# Mutating a minibinder against an AsnC/Lrp ligand-binding domain

The target was a transcription regulator AsnC/Lrp ligand binding domain-containing protein from Pseudomonadota.

Target sequence: MITRRVAVLDPKKVNAKVTVFVSITTSQHNEEWLKRFAEVIRDVPEVVEFYRMSGQVDYLLRVVVPDIEAYDLFYKRLIARIDIADVSSAFAMEQIKYATALPLNYIPLEKDKGVA

Starting binder: SLEERLERAQADFERMSRALEERRDRGFEALEEAGGASEEDYEEVQRGFFRAFQRLMQAYLYRLLRYFRAARQ

The two are predicted to dock like this:
Amino acid sequence: MITRRVAVLDPKKVNAKVTVFVSITTSQHNEEWLKRFAEVIRDVPEVVEFYRMSGQVDYLLRVVVPDIEAYDLFYKRLIARIDIADVSSAFAMEQIKYATALPLNYIPLEKDKGVA
Amino acid sequence: SLEERLERAQADFERMSRALEERRDRGFEALEEAGGASEEDYEEVQRGFFRAFQRLMQAYLYRLLRYFRAARQ
């Protein structure tokens, strides 16, 4: 078992988690492939967000792992379990902005608990 | 075999990854020798490394994808 950190380390030597945005494209449109893909992702705790996209990319995952070695294991496991036509991994190098609240101007001013 | 291809891909990745680390370290050493380097100068060396590493990593991961897909055939 190798616990060594990979060359992605920043010079401050921080114990930062690695965030990877995974873009997935499939040429298979059958319901069995989609059902299997969803089942595989459901049981993978490293996948913290899973979106179906409306553009050239079919699916987008946000994956969080402790290091590059852990991502390699996740990736091999993923592509071994499901047939993916194309996948792109984009490693997040820096988080420039982060917000947890919605902007107030998108919240209805006359909020009623009327209709469900 | 799939196993042999995966082992070679990983070895190639590790070798090239070490070469990138060495290049980054030499960049840091050059800044220290010059003296007066700013935090931005160090960050630029680091960003160059990350960009190269991301390209290396993308090539490696795509190579793995092709091997797994070929093995399904």

All structures and binding effects described here were computed, not measured.

## Leucine in place of Glu21, tyrosine in place of Arg69

The Leu21/Tyr69 variant's predicted grip on the target was far looser than the starting binder's. Glu21, on the binder's first helix, had made no steady contact. Arg69, on the second, had formed a salt bridge with target Asp83 and hydrogen bonds to the backbone of target Ile84 and Ala85. The variant could not be docked reliably, plausibly because tyrosine lacks arginine's charge and multiple hydrogen-bond donors.

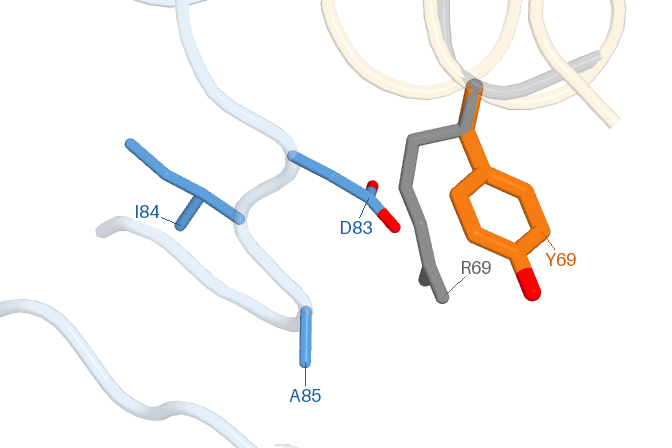
Tyrosine in place of Arg69, overlaid on the earlier pose near target Asp83, Ile84 and Ala85, with the old side chain gray, the new one orange and target residues blue. Each close-up shows one of several predicted models, with close polar atoms joined by dashes; a bond that most other predictions lack is treated as absent in the text.

## Methionine in place of Phe49, valine in place of Met57, lysine in place of Leu65

With Met49, Val57 and Lys65 swapped in, the binder ended up much weaker in prediction, with no dependable pose. Phe49 had only grazed target Val8, but Met57 had rested on target Ile68 and Phe91, and Leu65 on target Ile79, Asp86 and Val87. Shortening one hydrophobic side chain and charging another may both have hurt.

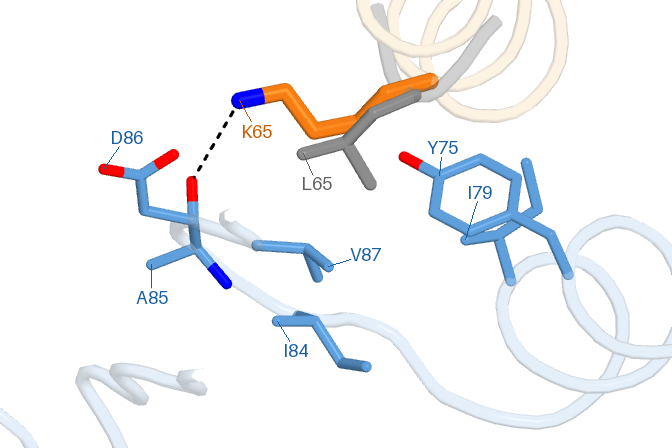
Lysine in place of Leu65, near target Ile79, Asp86 and Val87.

## Leucine in place of Gln10, phenylalanine in place of Leu61, leucine in place of Phe68

Predicted affinity for this variant went down sharply. Phe61 kept leucine's contacts with target Tyr71, Tyr75 and Phe91 and added Asp72. Leu68 traded target Ala80 for Lys76, and Leu10 lost a faint contact with that lysine. The binder shifted, possibly to accommodate the altered bulk, and Arg69 lost its salt bridge.

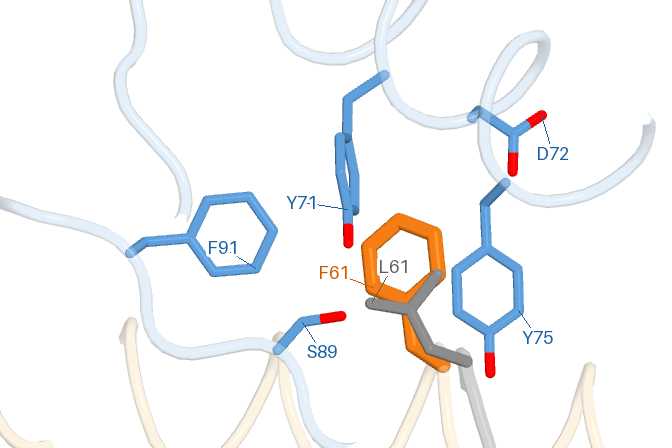
Phenylalanine in place of Leu61, among target Tyr71, Asp72, Tyr75 and Phe91.

## Asparagine in place of Arg47, phenylalanine in place of Leu64, leucine in place of Arg69

This variant behaved as a severely compromised binder in the model, and its placement was uncertain. Arg47 had lacked a steady partner, whereas Leu64 had lain against target Tyr75 and Lys76, where a ring might crowd. Leu69 could supply none of arginine's polar bonds, another possible cause.

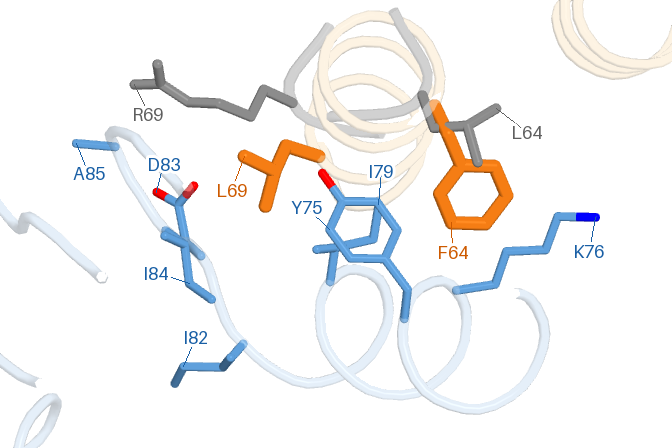
Leucine in place of Arg69 and phenylalanine in place of Leu64, overlaid on the earlier pose near target Tyr75, Lys76 and Asp83.

## Glutamine in place of Glu21, isoleucine in place of Leu65

Where Gln21 and Ile65 were introduced, predicted affinity fell steeply. Position 21 stayed without a steady contact, while Ile65 only brushed target Ile79, Ile84 and Val87. The binder moved, gaining some packing elsewhere but losing Arg69's backbone hydrogen bonds. Isoleucine branches closer to the backbone than leucine, so shape probably mattered here as well as hydrophobicity.

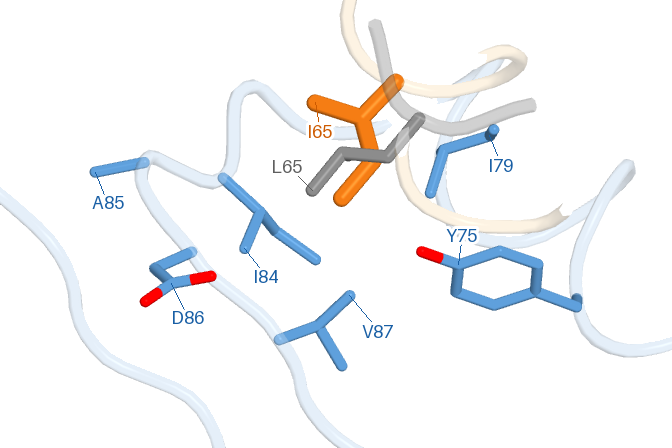
Isoleucine in place of Leu65, near target Ile79, Ile84 and Val87.

## Glutamine in place of Leu61, arginine in place of Tyr62

Gln61 with Arg62: a better predicted binder. Gln61 gave up packing against target Tyr71 and Phe91, but stayed on Tyr75 and hydrogen-bonded to Ser89. Tyr62 had only skimmed target Tyr75 and Asp86, whereas Arg62 formed a salt bridge with that aspartate. These polar pairings apparently outweighed the lost packing, though their separate effects were unknown. This variant became the parent sequence.

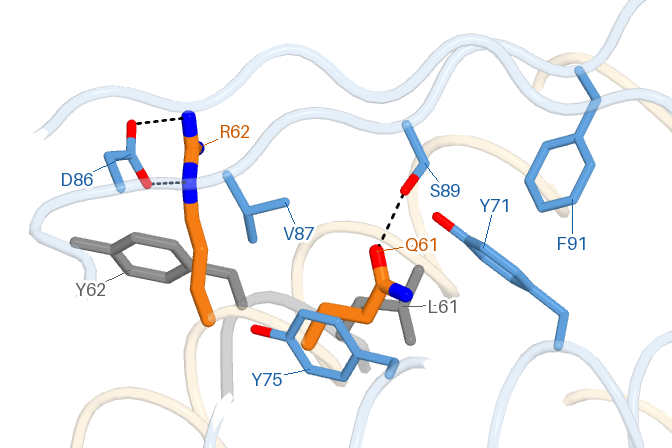
Glutamine in place of Leu61 and arginine in place of Tyr62, near target Tyr75, Asp86 and Ser89.

## Arginine in place of Tyr60, lysine in place of Arg72

The Arg60/Lys72 variant's modelled grip was much looser than that of the parent sequence. Arg60 replaced tyrosine's hydrogen bond to target Asp72 with a salt bridge, but brought positive charge close to target Lys76. The binder's Lys72 still bonded to the target backbone but no longer lay against target Asp83. Repulsion and the loss of arginine's broad tip could each have contributed.

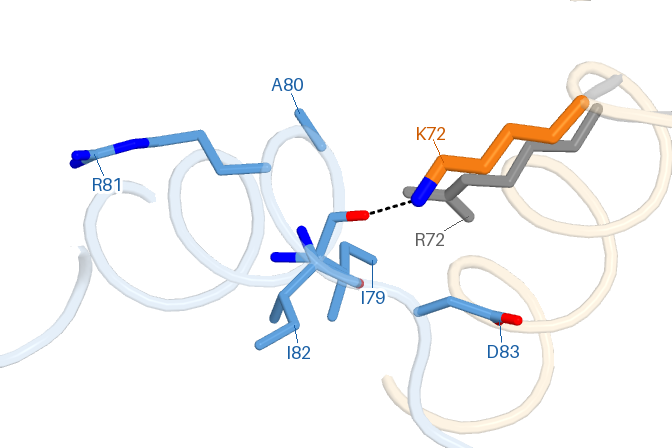
Lysine in place of Arg72, near target Ile79, Ala80, Ile82 and Asp83.

## Tyrosine in place of Ser17, leucine in place of Glu21

With Tyr17 and Leu21 swapped in, the binder was predicted to bind about like the parent sequence, which was retained. Neither original residue had a steady contact, and only Tyr17 gained one, a glancing touch on target Ile68. Leu21's apparent harmlessness suggested that Tyr69 had caused the first variant's loss.

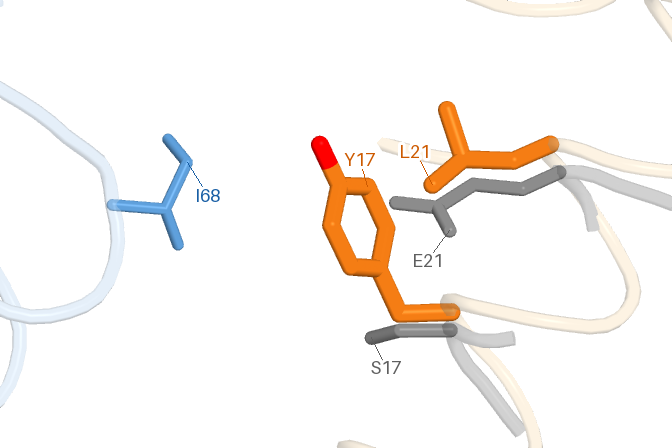
Tyrosine in place of Ser17 and leucine in place of Glu21, with target Ile68.

## Methionine in place of Phe13, arginine in place of Gln61

Predicted affinity for the Met13/Arg61 variant dropped a long way. Neither residue at position 13 touched the target steadily. Arg61 spread across target Tyr71, Tyr75, Ser89 and Phe91 but lacked the hydrogen bond to Ser89, and the binder's Met57 lost target Phe91. A long, charged side chain may have fitted this aromatic site poorly.

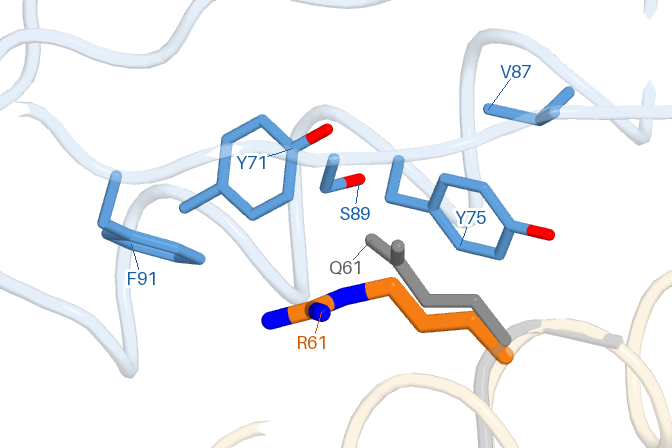
Arginine in place of Gln61, among target Tyr71, Tyr75, Ser89 and Phe91.

## Phenylalanine in place of Gln61, tyrosine in place of Phe68

This variant behaved as a compromised binder in the prediction. Phe61 packed against target Tyr71, Asp72, Tyr75 and Phe91 but could not hydrogen-bond to Ser89. Tyr68 kept target Ile79 and Ala80 and added Lys76. New hydrogen bonds also appeared elsewhere, so the contacts did not readily explain the decline, although the missing Ser89 bond was a candidate.

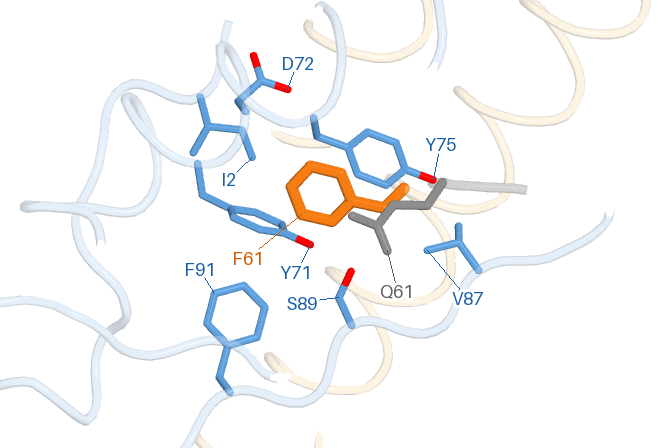
Phenylalanine in place of Gln61, among target Tyr71, Tyr75, Ser89 and Phe91.

## Tyrosine in place of Met57, asparagine in place of Arg69, threonine in place of Arg72

Where these mutations were made, computed affinity slid a long way. Tyr57 kept target Phe91 and added Tyr71, but Asn69 hardly reached target Asp83 and Ile84, Thr72 made no steady contact, and the binder shifted. The shorter, neutral residues probably could not replace the arginines' hold on that acidic loop and its neighboring backbone.

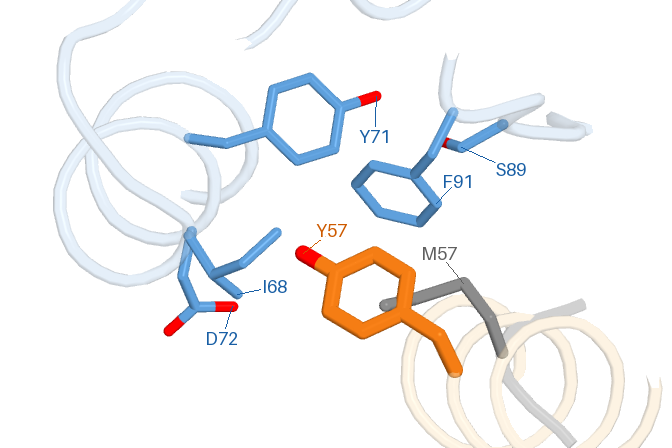
Tyrosine in place of Met57, near target Tyr71 and Phe91.

## Histidine in place of Phe53, asparagine in place of Gln61, serine in place of Arg62

His53, Asn61 and Ser62 together: a far worse predicted binder, with no trustworthy pose. Phe53 had covered target Ile68 and Phe91, a hydrophobic surface less suited to histidine. Asn61 may have been too short for target Ser89, and Ser62 could not form the salt bridge to target Asp86.

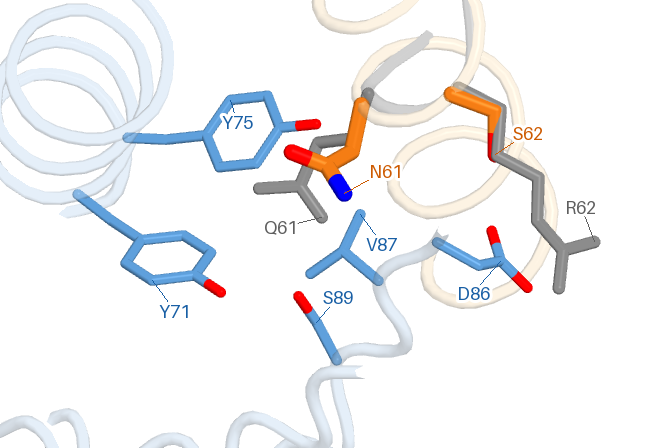
Asparagine in place of Gln61 and serine in place of Arg62, overlaid on the earlier pose near target Tyr75, Asp86 and Ser89.

## Aspartate in place of Phe50, isoleucine in place of Phe53, asparagine in place of Gln58

This variant's predicted grip was looser than before. Asp50 still touched target Met93, and Asn58 turned glutamine's marginal contacts into a hydrogen bond to the backbone of target Ser89. Ile53, however, lost target Ile68 and Phe91, which may have outweighed that gain.

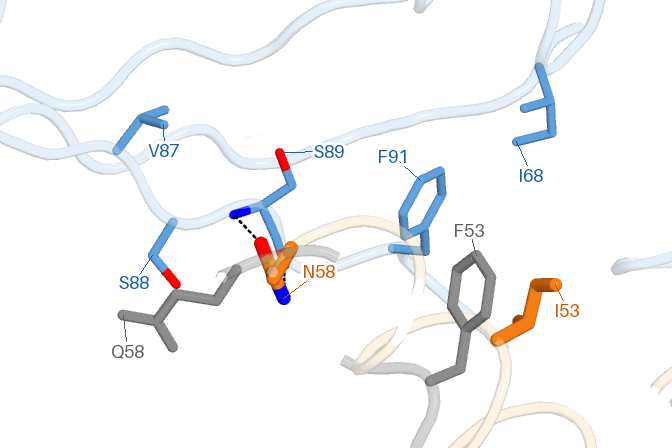
Asparagine in place of Gln58 and isoleucine in place of Phe53, near target Ile68, Ser89 and Phe91.

## Tyrosine in place of Phe53, leucine in place of Phe68

With Tyr53 and Leu68 swapped in, the modelled binder ended up far weaker. Tyr53 kept target Ile68 but lost Phe91, while the binder's Leu68 kept target Ile79 but lost Ala80. Phenylalanine seemed to bridge both hydrophobic patches better, although the two mutations were not separated.

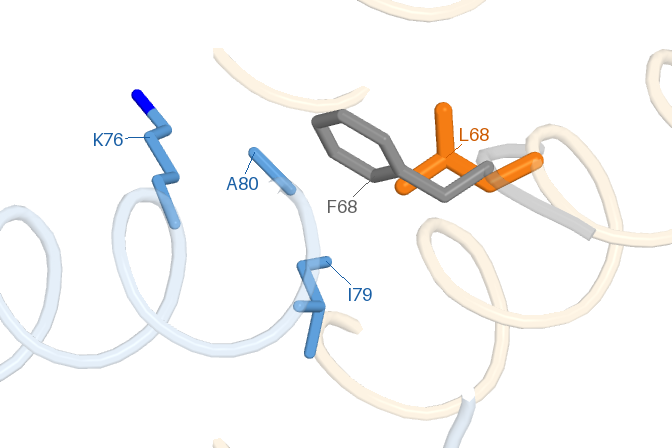
Leucine in place of Phe68, near target Lys76, Ile79 and Ala80.

## Threonine in place of Gln10, tryptophan in place of Glu14, asparagine in place of Phe50

Predicted affinity for this variant went up. Thr10 preserved the hydrogen bond that Gln10 made to target Lys76 in the parent sequence, and Asn50 stayed against target Met93. Where Glu14 had no steady partner, Trp14 packed against target Ile68 and Glu69. The binder's Tyr60 also gained a hydrogen bond to target Lys76. The large ring's added contact from the first helix was a likely contributor, though it was not tested alone. This variant became the parent sequence.

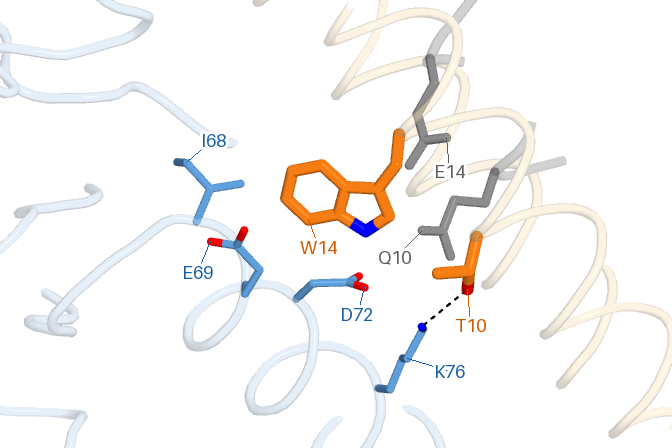
Threonine in place of Gln10 and tryptophan in place of Glu14, near target Ile68, Glu69 and Lys76.

## Aspartate in place of Thr10, tyrosine in place of Asp25, proline in place of Asn50

This variant behaved as a badly compromised binder in the model. Asp10 formed a salt bridge with target Lys76 but sat near the like-charged target Asp72, and the binder's Phe13 lost its contact with target Ile68. Position 25 remained without a steady partner. Pro50 still touched target Met93, but proline may have strained the second helix, adding to any charge repulsion.

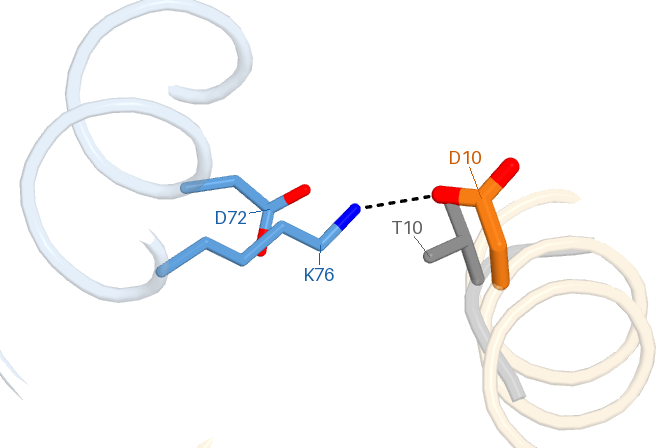
Aspartate in place of Thr10, near target Asp72 and Lys76.

## The resulting design

The best design carried Thr10, Trp14, Asn50, Gln61 and Arg62. It had a confidently modelled interface and was predicted to bind far better than the starting binder.

Final sequence: SLEERLERATADFWRMSRALEERRDRGFEALEEAGGASEEDYEEVQRGFNRAFQRLMQAYQRRLLRYFRAARQ

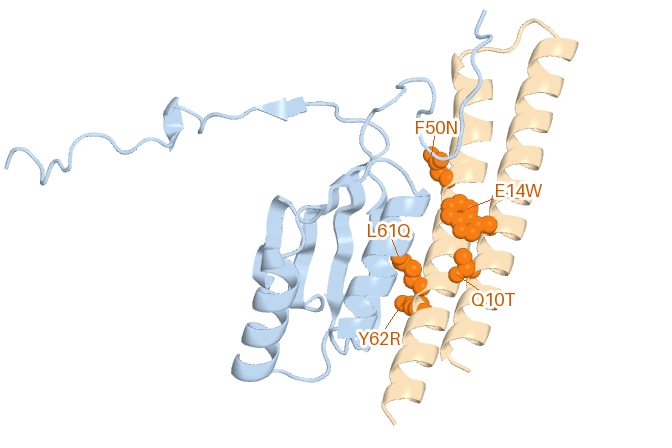
The whole final complex, with the target pale blue, the binder pale orange and side chains differing from the start as orange spheres.

## What this target wants from a binder

The predictions favored a second helix combining fitted hydrophobic residues with long polar ones, although mutations always came in groups, so individual preferences were inferred. Phe53 and Met57 covered the patch formed by target Ile68 and Phe91, with Trp14 joining from the first helix. Leu64, Leu65 and Phe68 lined the target surface from Tyr75 to Val87. Even conservative replacements at 53, 65 and 68 accompanied predicted losses.

Among polar positions, the models favored glutamine at 61 for target Ser89, arginine at 62 for target Asp86, and arginines at 69 and 72 for target Asp83 and the surrounding backbone. Neutral hydrogen-bonding residues at 10 and 60 suited the neighboring, oppositely charged target Asp72 and Lys76. Positions 17 and 21 appeared tolerant, and 50 did not need a ring.

The predictions argued against shortening the arginines, adding bulk at 61, placing proline within the helix, and adding a charge that attracts one target residue while repelling its neighbor.